User: The target is a LysR family transcriptional regulator from Mitsuaria sp. TWR114.

Target sequence: MSLRHARVLLALRDTGNISAAADLLHVTQPAVSKTLAELEQGLGQTLFVRRGRNMQPTPLGRRLLVLAGKLDADLQRPPAMSPRWCAARPARCASVRPTQRSHACCPSRSPR

Starting minibinder: PDVDFAKWSRRALEDFIAHARSLLRYLRGMLAGSGNNSPPARSIVRGIEDKLRGAERALAALN

All structures and binding changes here are computational predictions, not observations.

The first change is D15S, where binder Asp15 only grazes target Asp74. I need a binder at least as good as the start. Does this variant clear that bar?

Advisor: Yes, it is predicted to match it. Ser15 hydrogen-bonds to target Asp74, but with no evident benefit, so the starting design remains the current lead.

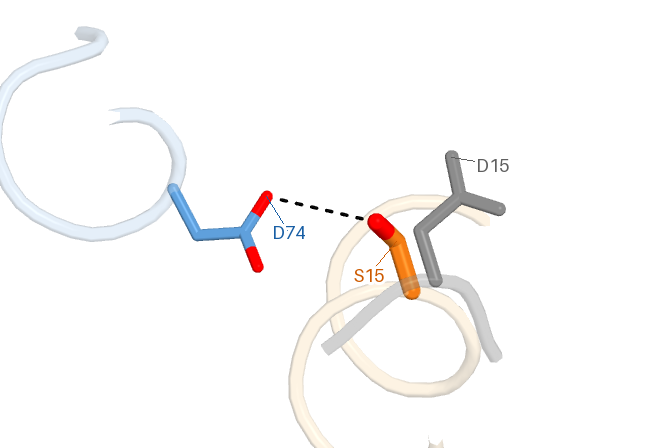
D15S beside target Asp74, with the old side chain gray, the new one orange and target residues blue. Only one of the repeated predictions is pictured each time, with dashes for its possible hydrogen bonds; the text goes by what most predictions agree on, which may be fewer bonds.

User: Binder Tyr26 hydrogen-bonds to target Leu60's backbone and contacts Arg63, Leu64 and Leu67. Binder Leu27 meets target Leu43, and binder Ile44 sits against target Met1, Leu39, Gly42 and Leu43. Is binding better after Y26K, L27A and I44F, or not?

Advisor: Not. Predicted binding is far worse, and no reliable pose emerges. Disrupted hydrophobic packing is plausible, but no single change can be blamed.

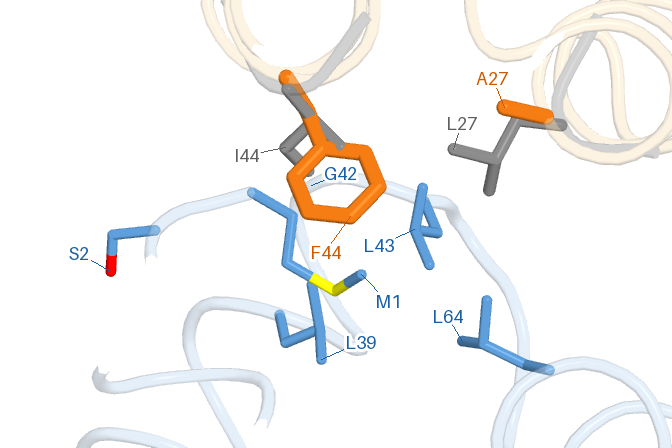
I44F and L27A, overlaid on the earlier pose, near target Met1, Leu39, Leu43 and Leu64.

User: I44A alone shortens that isoleucine, which also shares a backbone hydrogen bond with target Met1. Is this variant worse at binding than the current lead?

Advisor: Yes, it is predicted to be worse. Ala44 keeps its links to target Met1 but loses Leu39, Gly42 and Leu43. A methyl group is probably too small for this hydrophobic patch.

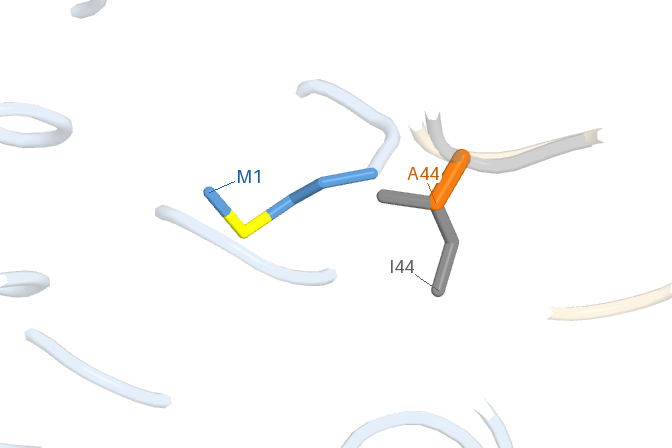
I44A beside target Met1, with the old binder overlaid on the new pose.

User: Binder Trp8 rests against target Asp74 and Leu75, which binder Asp15 and Lys51 respectively graze. Describe the change in predicted affinity resulting from W8Y, D15S and K51Y.

Advisor: Predicted affinity rises sharply, and this becomes the current lead. Tyr8 contacts target Leu75 and hydrogen-bonds to its backbone, while binder Ser15 bonds to target Asp74. Binder Tyr51 reaches target Ser2 and Leu3, bonding to the latter's backbone. Since D15S alone looks neutral, the gain probably involves one or both tyrosines, whose side chains combine a ring with a hydroxyl.

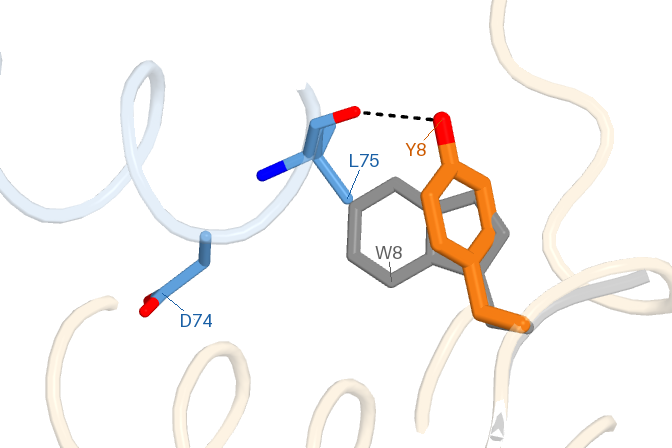
W8Y near target Asp74 and Leu75, with the old binder overlaid on the new pose.

User: Leu27, in the binder's first helix, lightly brushes target Leu43 and Leu64. State whether L27S is favourable or unfavourable for binding.

Advisor: Strongly unfavourable, as modelled. Ser27 has no stable target contact, and the binder shifts, losing packing against target Leu75. The leucine may support the binder's core in a way a small polar residue cannot.

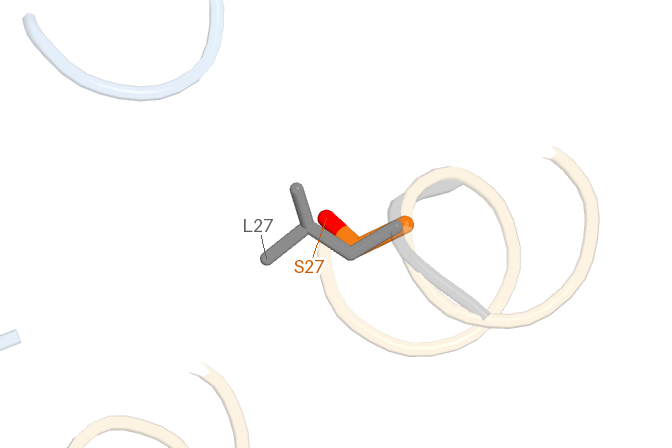
L27S, with the old binder overlaid on the new pose and no target residue near enough to draw.

User: Pro40, in the binder's second helix, skims target Gly42. Is the P40F variant at least as good as the current lead?

Advisor: No, it is predicted to fall short. Phe40 settles against target Gly42, so the contacts don't explain the decline.

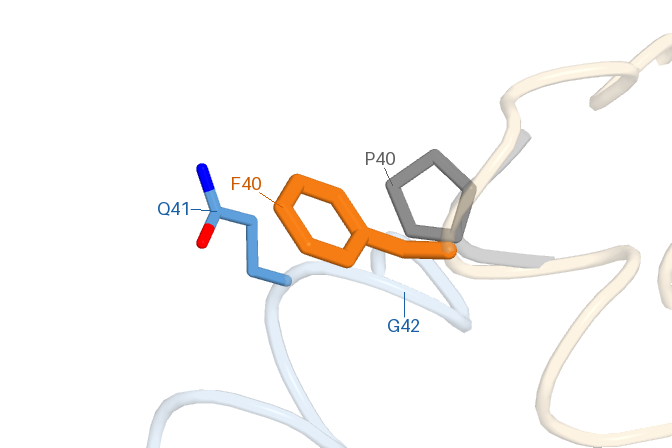
P40F beside target Gln41 and Gly42.

User: I44V trims the binder side chain covering target Met1, Leu39, Gly42 and Leu43. Is binding better afterward, or not?

Advisor: Not better; predicted binding is about unchanged, and the current lead keeps isoleucine. Val44 loses target Leu43 but retains the others. Unlike alanine, branched valine seems bulky enough for this patch.

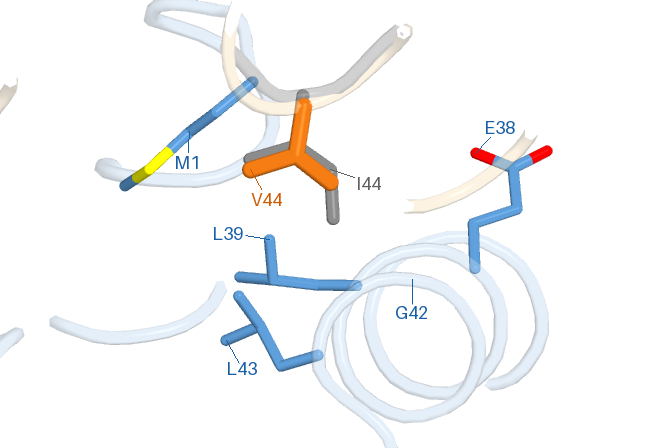
I44V among target Met1, Leu39, Gly42 and Leu43.

User: Binder Arg11 has no lasting target contact, Phe16 lies against target Leu71, Asp74 and Leu75, and binder Met30 touches target Leu43 and Leu60. Is the R11I, F16D and M30F variant worse at binding than the current lead?

Advisor: Yes, far worse in the prediction, with no dependable pose. Swapping a ring for a negative charge beside target leucines and Asp74 could be costly, though that change isn't isolated.

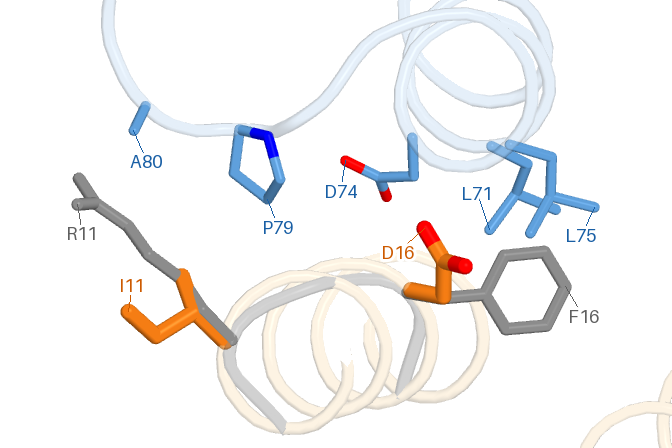
F16D and R11I, overlaid on the earlier pose, near target Leu71, Asp74 and Leu75.

User: Asn36, in a binder loop, hydrogen-bonds to target Gly42's backbone. Describe how predicted affinity responds to N36D.

Advisor: Predicted affinity falls steeply. Asp36 loses that bond, and binder Ile44 loses its packing against target Met1. The likely reason is that asparagine's amide can donate a hydrogen bond to a backbone carbonyl, whereas aspartate's carboxylate cannot.

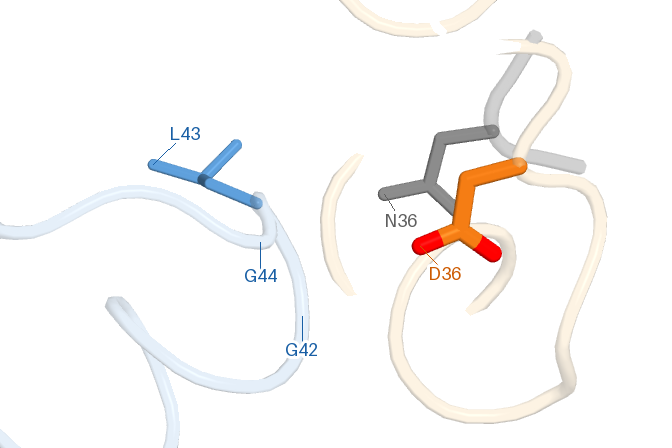
N36D beside target Gly42, Leu43 and Gly44.

User: Binder His19 touches target Lys70 and Leu71 and hydrogen-bonds to Asp74. Binder Leu23 meets target Leu67, and binder Gly47 grazes target Met1. State whether H19D, L23V and G47F together are favourable or unfavourable.

Advisor: Very unfavourable for predicted binding. Asp19 forms a salt bridge with target Lys70, Val23 contacts target Arg63 and Leu67, and Phe47 meets target Met1 and Ser2. The pose shifts, shedding contacts with target Asp74 and Leu75, but the cause of the drop is unclear.

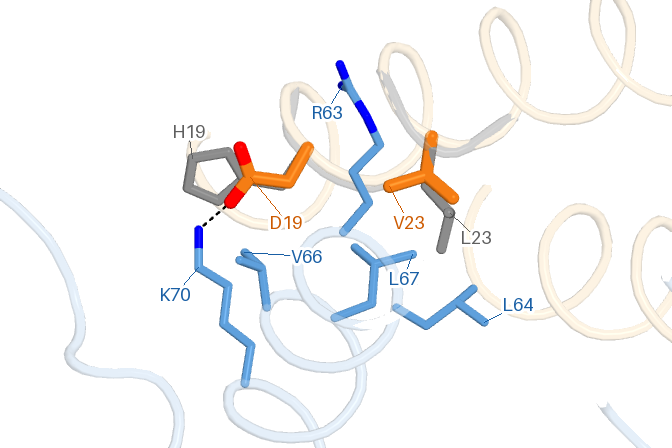
H19D and L23V near target Arg63, Leu67 and Lys70, with the old binder overlaid on the new pose.

User: H19E alone replaces that histidine beside target Lys70, Leu71 and Asp74. I need to at least match the current lead. Does this variant clear that bar?

Advisor: Yes, it is predicted to surpass it, and becomes the current lead. In a shifted pose, Glu19 forms a salt bridge with target Arg63 and lies along Val66, Leu67 and Lys70. Binder Tyr8 now bonds to the backbones of target Lys70 and Leu71. Glutamate's charge and reach probably suit this basic stretch of helix.

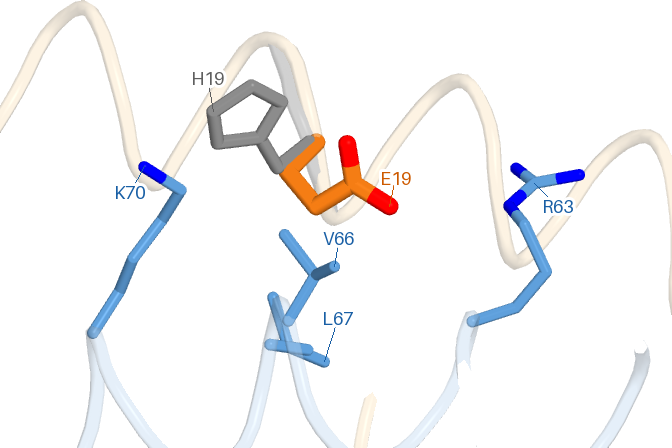
H19E near target Arg63, Val66, Leu67 and Lys70, with the old binder overlaid on the new pose.

User: Binder Leu23 now contacts target Arg63, Leu64 and Leu67. Binder Leu27 brushes target Leu43 and Leu60, and binder Ala41 skims target Gly42. Is binding better after L23P, L27F and A41G, or not?

Advisor: Not. It is expected to be much worse. Phe27 gains packing and Gly41 a backbone bond, but Pro23 scarcely reaches the target, and binder Glu19 loses its salt bridge. Proline and glycine may destabilise the helices, though their effects aren't separated.

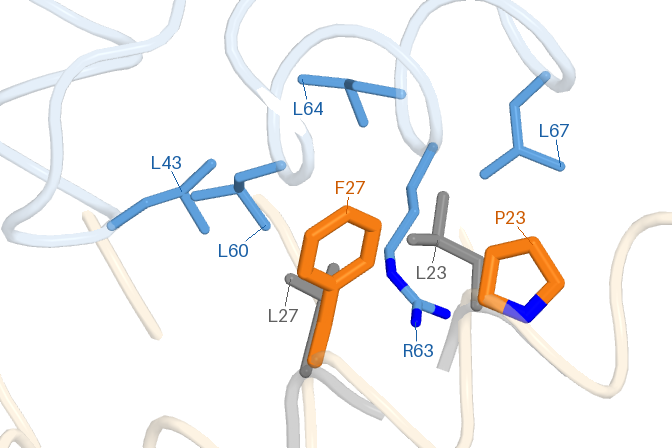
L27F and L23P near target Leu60, Arg63, Leu64 and Leu67.

User: Binder Glu19 and Leu23 both engage target Arg63 and Leu67, while binder Tyr51 contacts target Ser2, Leu3 and Leu71. Is the E19L, L23V and Y51V variant worse at binding than the current lead?

Advisor: Yes, computed binding is far worse, and the binder cannot be placed with confidence. Removing the salt bridge while shrinking two packing residues may be responsible.

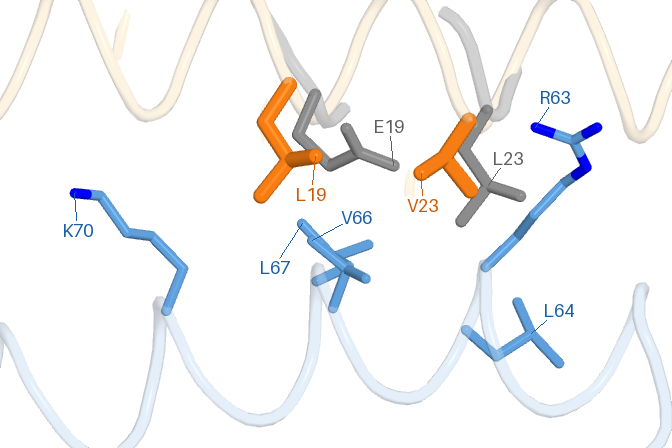
E19L and L23V near target Arg63, Leu67 and Lys70.

User: Binder Phe16 lies against target Leu67, Lys70 and Leu71. Binder Gly47 grazes target Met1, and binder Tyr51 bridges target Ser2, Leu3 and Leu71. Describe the change in predicted affinity from F16G, G47F and Y51M.

Advisor: Predicted affinity falls greatly. Gly16 hardly reaches target Lys70, and Met51 keeps only target Leu71. Phe47 meets target Met1 and Leu71, but binder Ile44 loses its backbone bond. Lost aromatic packing and crowding at position 47 could both contribute.

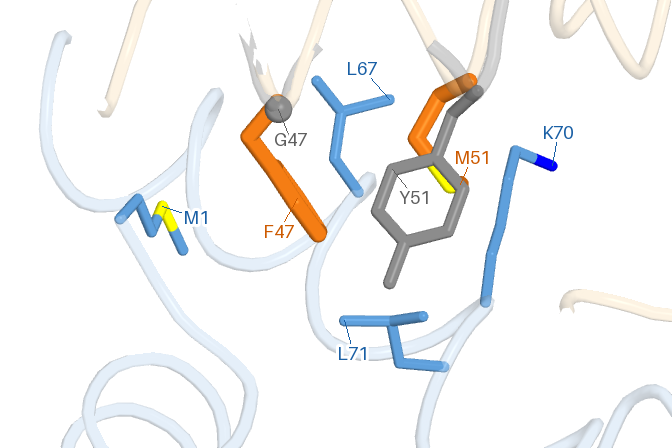
Y51M and G47F near target Met1 and Leu71, with the old binder overlaid on the new pose.

User: Binder Tyr8 hydrogen-bonds to the backbones of target Lys70 and Leu71. State whether Y8I is favourable or unfavourable for binding.

Advisor: Unfavourable, by prediction. Ile8 rests against target Leu75 instead. It lacks a hydroxyl, and the new hydrophobic contact apparently doesn't repay the lost bonds.

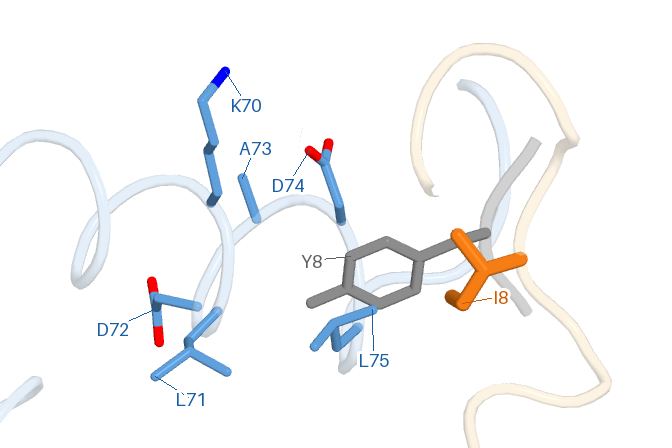
Y8I beside the target stretch from Lys70 to Leu75.

User: Binder Glu19 pairs with target Arg63, Tyr26 touches target Leu60, and Tyr51 bonds to target Leu3's backbone. Is the E19H, Y26F and Y51L variant at least as good as the current lead?

Advisor: No, its predicted binding falls short. The pose shifts, and His19 regains target Asp74. Phe26 contacts target Leu60, Arg63, Leu64 and Leu67, while binder Leu51 touches target Leu3 without the hydrogen bond. Undoing the helpful glutamate probably contributes, though the other changes may too.

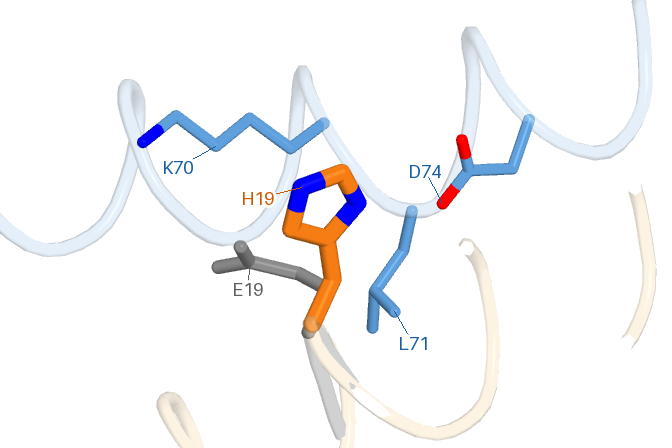
E19H near target Lys70, Leu71 and Asp74, with the old binder overlaid on the new pose.

User: Which design is best overall?

Advisor: The one carrying W8Y, D15S, H19E and K51Y, which is predicted to bind far better than the start, with a confidently modelled interface.

Its sequence: PDVDFAKYSRRALESFIAEARSLLRYLRGMLAGSGNNSPPARSIVRGIEDYLRGAERALAALN

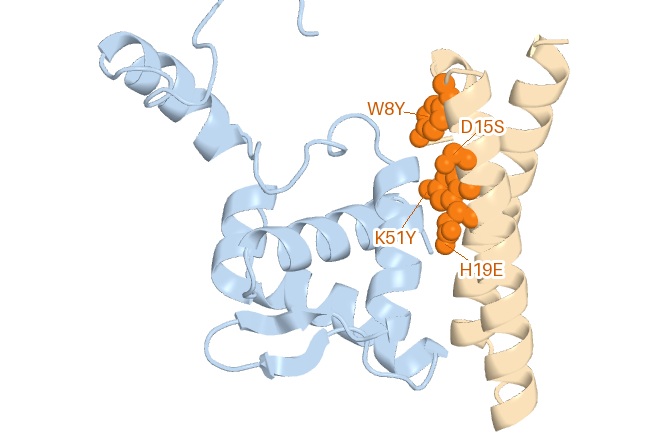
The final complex, with the target pale blue, the binder pale orange and side chains that differ from the start as orange spheres.

User: What does this target want from a binder?

Advisor: The predictions favour hydrophobic cover for two patches. Binder Phe16, Leu23 and Ile48 cover the target helix bearing Leu64, Leu67 and Leu71, while binder Met30, Leu31 and Ile44 gather around target Leu43. Position 44 suits a branched side chain, either isoleucine or valine.

Around that packing, they favour specific polar partners: glutamate at binder position 19 for target Arg63, and Tyr8, Asn36 and probably Tyr51 for hydrogen bonds to the target backbone.

They disfavour serine at binder position 27, aspartate at 36, alanine at 44, isoleucine at 8 and phenylalanine at 40. Removing the ring at 16, placing proline or valine at 23 and adding bulk at 47 also look risky, though that evidence comes only from combined changes.